# A nanobody against ribosomal protein bS20

An arginine on a target helix, ringed by acidic and hydrophobic nanobody side chains, marks this site on small ribosomal subunit protein bS20 from Bdellovibrionota. All structures and outcomes here are computed, not measured in experiments.

Target: MANHKSSEKRAKQDIKKNLVNKTNESKMKTSVKKVRDAVTAGDKTAAGEFFKAAQAELRKLAKTGVIKLNTAARRTARLAAQVNGVK

Starting nanobody: QVQLVESGGGLVQAGGSLRLSCAASRSIFSDNVIGWYRQAPGKQRELVADIDSSGFINYADSVKGRFTIARDNAKNTAYLQMNSLKPEDTAVYYCNAWSEEDLNFDLWGQGTQVTVSS

The predicted pose of the binder on its target:
């Protein structure tokens, strides 16, 4: 229970948190791309399903502090508008 | 170092038109989402229109058919053509650029006042 062990545990936790944040950013980017591809293809059903996933990823990034709440809300609203515009 | 500068605001009678411009100090538009937002006194800032690098355009329902967004990447300028203006369009209009790739890139102009009198 020396200070060295506590510092080592903290360093490992920081590395793990950084990897989790980068993974969540990649999931968000993938989900957003799937929404945009489905919108371009005119597939409203697929776009809606991918939108739910993208919204969840944006919400997760905001909860963990990777992005601000206002950023998540703005990006979500833009995607929703794109989906709702599909014929 | 990058700045967005809005221009073209002013006072106009209801039914009139204005064209807002948003100029960037260096080439940033080709990779970013460019948007116009507005904030009326006592209200939250709201999206008016945006356009991404692929040309996907979104309009707020309240401005559809009256406003047109365009971008000129060669001139680092975005435009908002506002026709059939109504008193409820009165607000400060802000230009915004943000990156889908860089979550830390989110740039706002200082705003330009649009006032529509009846």
């Amino acid at each position: 229970m020396a200070n060295h062990k506590s510092s080592e545990k903290r360093a490992k936790q920081d590395i793990k948190k950084n990897l989790v944040n980068k993974t969540n950013e990649s999931k968000m980017k993938t989900s957003v791309k799937k929404v945009r591809d489905a919108v371009t293809a005119g597939d409203k059903t697929a776009a809606g399903e991918f939108f739910k996933a993208a919204q969840a990823e944006l919400r997760k990034l905001a909860k963990t502090g990777v992005i601000k709440l206002n950023t998540a809300a703005r990006r979500t609203a833009r995607l929703a508008a794109q989906v709702n515009g599909v014929k | 170092q990058v700045q967005l500068v809005e221009s073209g605001g002013g006072l106009v009678q209801a039914g009139g038109s204005l064209r807002l411009s948003c100029a960037a100090s260096r080439s940033i538009f080709s990779d970013n989402v460019i948007g116009w937002y507005r904030q009326a006194p006592g209200k939250q800032r709201e999206l008016v229109a945006d356009i991404d690098s692929s040309g996907f355009i979104n309009y707020a329902d309240s401005v559809k058919g009256r406003f047109t967004i365009a971008r000129d990447n060669a001139k680092n300028t975005a435009y908002l053509q506002m026709n059939s203006l109504k008193p409820e369009d009165t607000a400060v209009y802000y230009c915004n650029a943000w990156s889908e790739e860089d979550l830390n890139f989110d740039l706002w102009g200082q705003g330009t006042q649009v006032t529509v009198s009846s």

Numbering is sequential, not by antibody convention. The ringed arginine is the target's Arg78. Swaps are always in the nanobody and its contact partners always in the target. Each variant is built on and compared with the current lead, initially the starting nanobody.

## Around the target's Arg74, Arg75 and Arg78

The first variant combines p.Asn58Gln, in CDR2 at the fringe of Arg78 and Ala81, with p.Trp98Met, whose CDR3 tryptophan lies against Arg74, Arg75 and Arg78. The prediction: essentially no change in binding, so the lead stays. Gln58 remains marginal and Met98 keeps only Arg75. The nanobody's Leu103 gains a backbone hydrogen bond to Arg75 and its Trp108 meets Arg74, which may compensate.

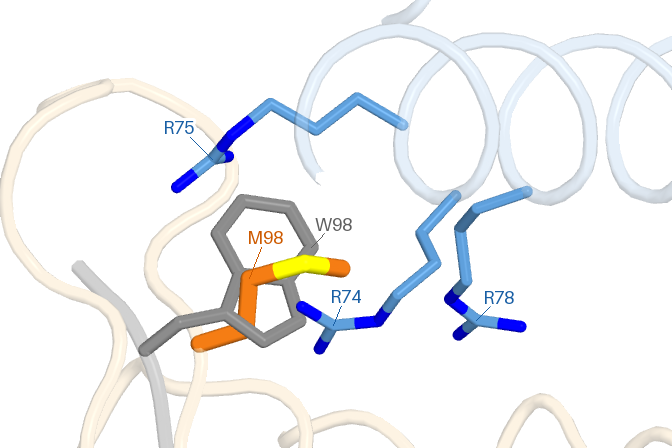
The p.Trp98Met swap beside Arg74, Arg75 and Arg78, with the old side chain gray, the new one orange and target residues blue. In every panel, a dashed line is a polar contact in that particular model; only those that persist from model to model count as bonds in the text.

Next, p.Asp50Tyr and p.Asp106Tyr replace aspartates that form salt bridges with Arg78 and Arg74, respectively. Predicted affinity turns out far lower. No reliable pose emerges; losing charge pairing is a likely cause, though the swaps cannot be separated.

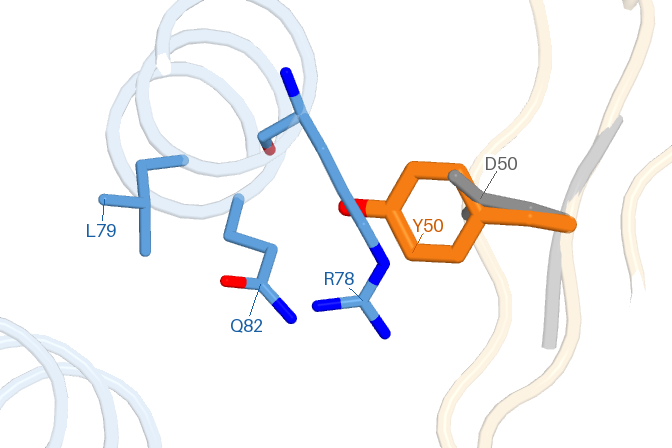
The p.Asp50Tyr swap, overlaid on the earlier pose, near Arg78, Leu79 and Gln82.

In p.Asp52Glu with p.Ser99Asn, the old aspartate rests against Arg78 in a salt bridge, and the serine has a backbone hydrogen bond to Arg75. The pair is predicted to weaken binding, and its placement is uncertain. Charge is conserved, so the longer side chains may be responsible.

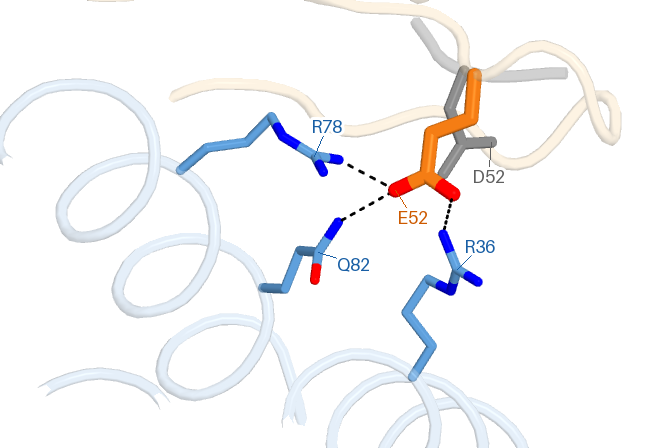
The p.Asp52Glu swap with Arg36, Arg78 and Gln82.

The swaps p.Asp50Val and p.Ile51Leu replace a salt-bridge partner of Arg78 and a neighbor that only grazes it. The modelled grip loosens sharply, with no dependable pose. Valine is compact but uncharged, which suggests that avoiding bulk at position 50 is not enough.

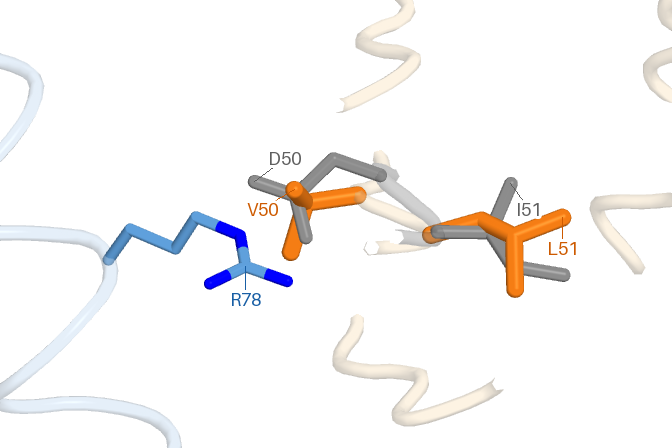
The p.Asp50Val and p.Ile51Leu swaps, overlaid on the earlier pose, beside Arg78.

## The CDR3 and CDR1 loops

Another variant pairs p.Trp98Tyr, at the tryptophan spanning Arg74, Arg75 and Arg78, with p.Glu101Leu, where glutamate has a backbone hydrogen bond to Lys29. The prediction: a better binder, which becomes the current lead. Tyr98 keeps Arg75, while Leu101 settles against Lys29, Val32 and Lys33. Valine and the hydrocarbon stems of lysines offer a greasy surface that plausibly suits leucine, although either swap could supply the gain.

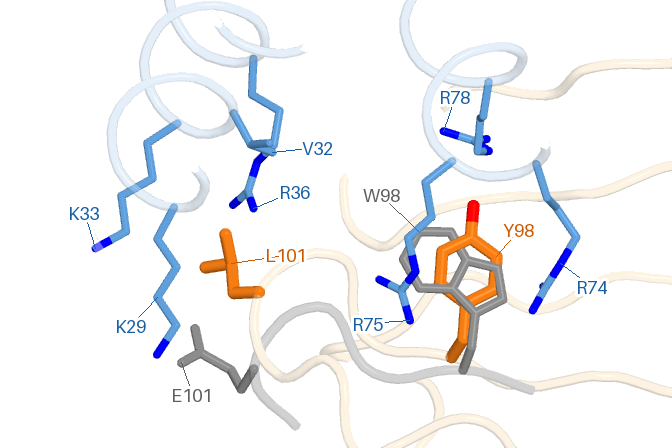
The p.Glu101Leu and p.Trp98Tyr swaps with Lys29, Val32, Lys33, Arg74, Arg75 and Arg78.

On its own, p.Tyr98Ser removes the ring lying against Arg75. Computed affinity is much lower, and no pose is trustworthy. Tryptophan, methionine and tyrosine all reach that arginine, so serine is probably too small to cover it.

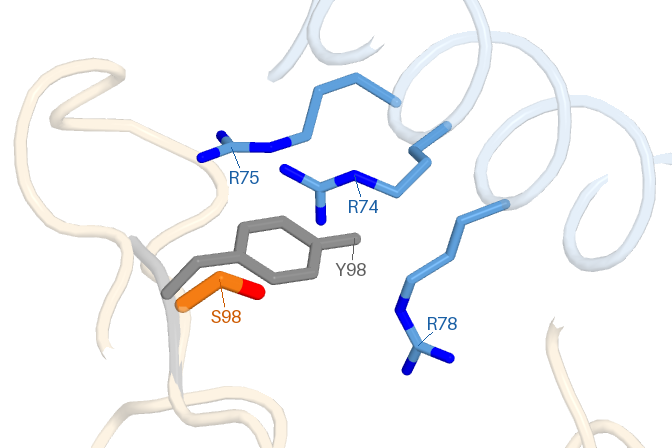
The p.Tyr98Ser swap beside Arg74, Arg75 and Arg78.

In CDR1, p.Asp31Tyr replaces a residue with no lasting target contact. It is predicted to strengthen binding and joins the current lead. Tyr31 makes no steady contact either, so the contacts leave the gain unexplained.

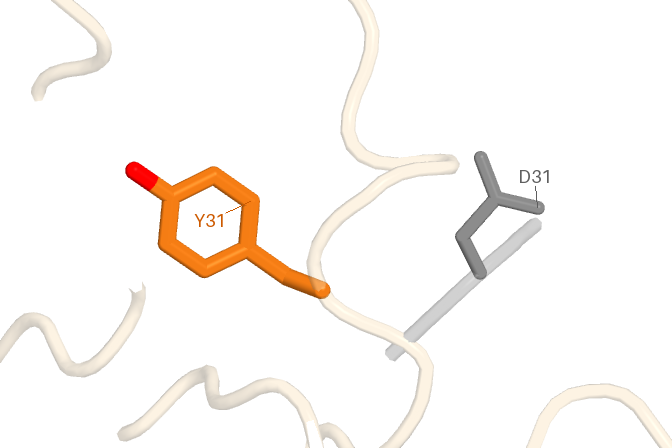
The p.Asp31Tyr swap, with the old binder overlaid on the new pose and no target residue near enough to draw.

## CDR2, CDR3 and the helical face

The single swap p.Asp50Trp replaces the aspartate nestled against Arg78 in a salt bridge. The predicted grip loosens greatly, and the nanobody has no convincing placement. An aromatic ring can stack on arginine, but apparently cannot stand in for this carboxylate.

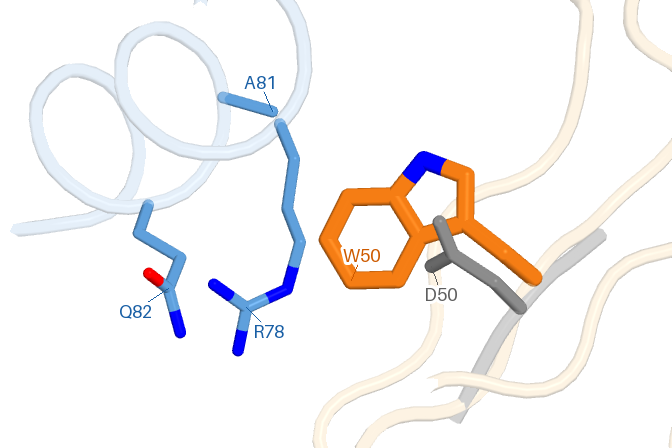
The p.Asp50Trp swap with Arg78, Ala81 and Gln82.

Next come p.Phe56His and p.Glu100Asp. Phe56 covers Ala81 and Gln82 and has a backbone hydrogen bond to Arg78; Glu100 forms a salt bridge with Arg36. The prediction: a far worse binder. The hydrogen bond and salt bridge survive, Asp100 meets Val32, and the nanobody's Asn58 bonds to Gln82. However, His56 loses Ala81 and Leu101 loses Val32, so poorer hydrophobic packing may be the cost.

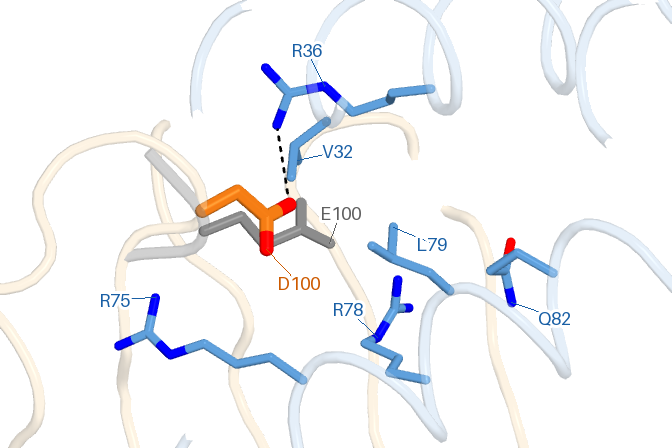
The p.Glu100Asp swap among Val32, Arg36, Arg75, Arg78, Leu79 and Gln82.

The pair p.Tyr98Trp and p.Leu101Phe enlarges the residue on Arg75 and the one now on Val32 and Lys33. Expected affinity falls steeply. Trp98 regains Arg74 and Arg78, and the nanobody's Ser53 and Ser54 hydrogen-bond to Arg36. But Phe101 trades its patch for packing and a backbone hydrogen bond at Lys29, and Asp106 loses a salt bridge it has in the lead, to Arg75. The larger rings may shift the loop.

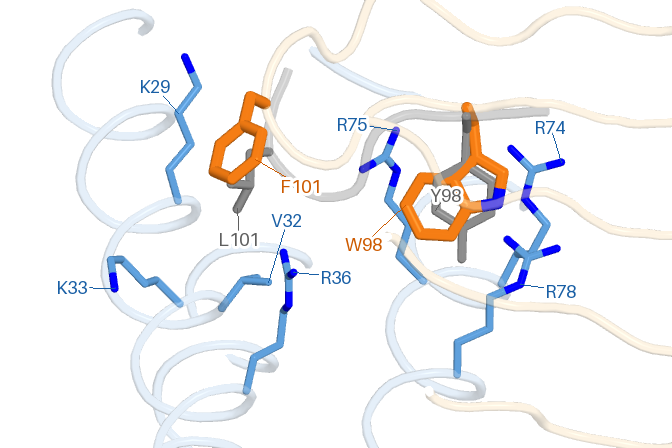
The p.Tyr98Trp and p.Leu101Phe swaps with Lys29, Val32, Lys33, Arg74, Arg75 and Arg78.

With p.Ser99Asp and p.Leu101Arg, charges replace the serine backbone-bonded to Arg75 and the leucine on Val32 and Lys33. Together they are predicted to weaken binding severely. Asp99 keeps the backbone bond, while Arg101 merely brushes Lys29. A positive side chain likely fits poorly among lysines.

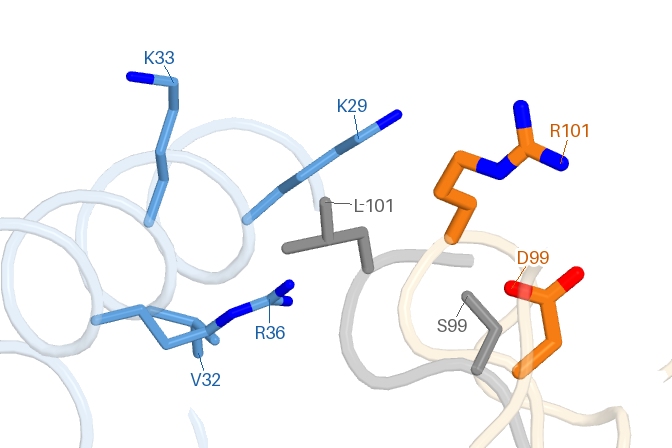
The p.Leu101Arg and p.Ser99Asp swaps with Lys29, Val32, Lys33 and Arg36.

The swap p.Asp50Lys reverses the charge paired with Arg78. The modelled grip becomes far looser, without a credible pose. Repulsion may contribute, but neutral replacements also fare badly, pointing to the missing carboxylate as the common cause.

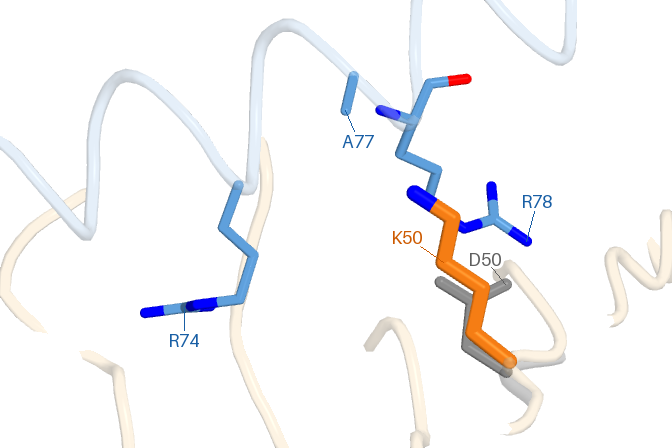
The p.Asp50Lys swap, overlaid on the earlier pose, near Arg74, Ala77 and Arg78.

In CDR2, p.Asp52Glu returns with p.Phe56Tyr, altering a salt-bridge partner of Arg78 and the ring over Ala81 and Gln82. The prediction: a much worse binder. Glu52 holds Arg78 and adds a salt bridge to Arg36, but Tyr56 moves to Val39, abandoning phenylalanine's packing and its backbone bond to Arg78. That displacement plausibly outweighs the added charge pairing.

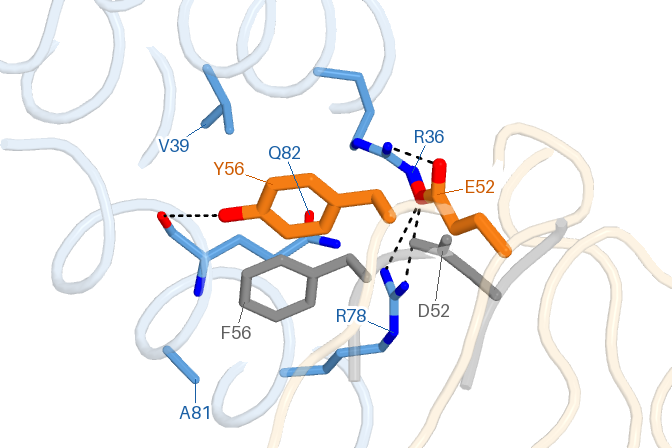
The p.Asp52Glu and p.Phe56Tyr swaps with Arg36, Val39, Arg78, Ala81 and Gln82.

## The rim and the flanks of CDR3

The swaps p.Asn58Val and p.Phe105Leu change residues that only skim Ala81 and Arg75, respectively. Predicted affinity turns out higher, making this the current lead. Val58 leans on Arg78, while Leu105 stays peripheral. The nanobody's Tyr37 takes over from Asn96 in hydrogen bonding to Arg74, and Glu100 gains a hydrogen bond to Gln82. Valine's cover of the arginine may help, though neither swap is tested alone.

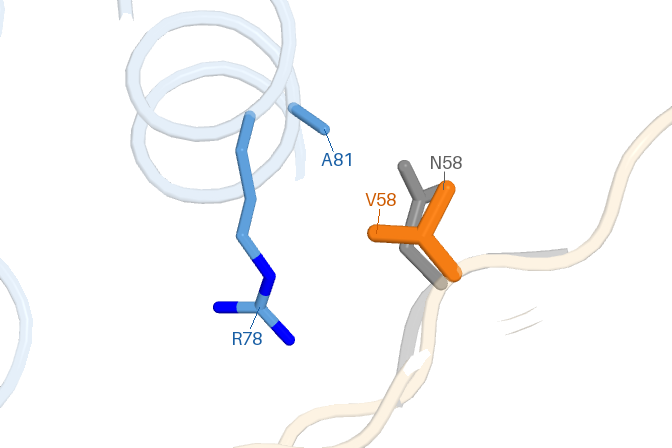
The p.Asn58Val swap beside Arg78 and Ala81.

Then p.Leu103Trp and p.Asp106Pro replace the leucine against Met28 and Ile67 and the aspartate salt-bridged to Arg74 and Arg75. They are expected to weaken binding greatly, and no reliable pose is found. Crowding by tryptophan, the lost charge or proline's backbone constraint could each be responsible.

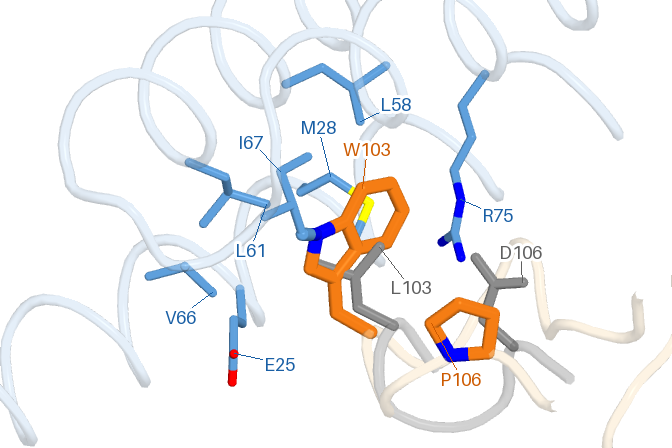
The p.Leu103Trp and p.Asp106Pro swaps with Glu25, Met28, Leu61, Ile67 and Arg75.

The pair p.Asn96Asp and p.Leu101Gln changes an asparagine at the edge of Arg74 and the leucine on Val32 and Lys33. The computed grip loosens markedly. Asp96 forms a salt bridge with Arg74, and the nanobody's Asp52 and Ser54 engage Arg36. Yet Gln101 has only a backbone hydrogen bond to Lys29, Glu100 loses Arg36, Tyr37 loses its bond to Arg74, and Val58 displaces Phe56 on Ala81. The new polar contacts apparently cannot repay these losses.

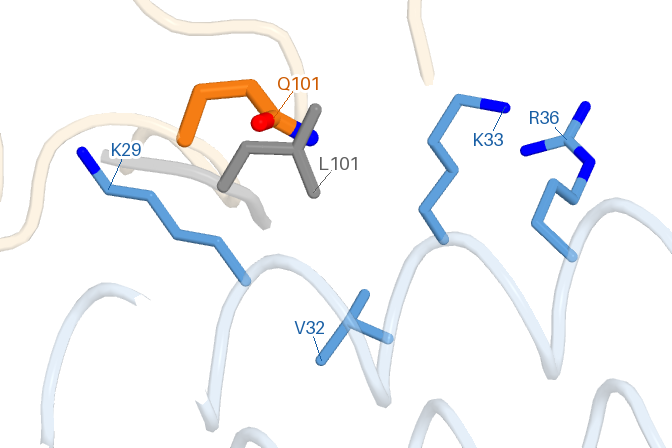
The p.Leu101Gln swap with Lys29, Val32, Lys33 and Arg36.

## The resulting design

The best design carries p.Asp31Tyr, p.Asn58Val, p.Trp98Tyr, p.Glu101Leu and p.Phe105Leu. It is predicted to bind far better than the starting nanobody, with a confidently modelled interface.

Final nanobody: QVQLVESGGGLVQAGGSLRLSCAASRSIFSYNVIGWYRQAPGKQRELVADIDSSGFIVYADSVKGRFTIARDNAKNTAYLQMNSLKPEDTAVYYCNAYSELDLNLDLWGQGTQVTVSS

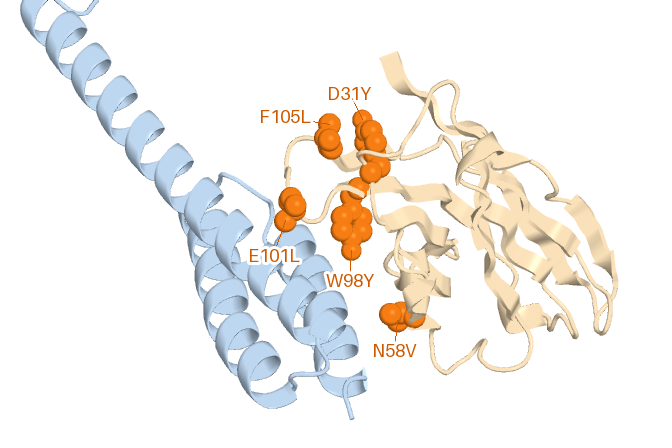
The whole final complex, with the target pale blue, the binder pale orange and side chains that differ from the start as orange spheres.

## What bS20 wants from a binder

The predictions favor acidic side chains facing the target's arginines: Asp50 and Asp52 at Arg78, Glu100 at Arg36, and Asp106 at Arg74 and Arg75. The evidence is clearest for Asp50; the others change only alongside another swap.

They also favor packing around those charges. The nanobody's Val33 and Val58 flank Arg78, Tyr37 meets Arg74, and a large side chain such as Tyr98 covers Arg75 beside the backbone bond from Ser99. Hydrophobic residues suit the surrounding patches: Phe56 on Ala81 and Gln82, Leu101 on Val32 and Lys33, and Leu103 on Met28 and Ile67. Tyr31 is favored without a visible reason.

The predictions argue against removing the charge at position 50 or shrinking position 98 to serine. Less certainly, they disfavor glutamate at 52, more polar rings at 56, and aromatic, polar or charged residues at 101. An added salt bridge does not appear to be worth losing the surrounding packing.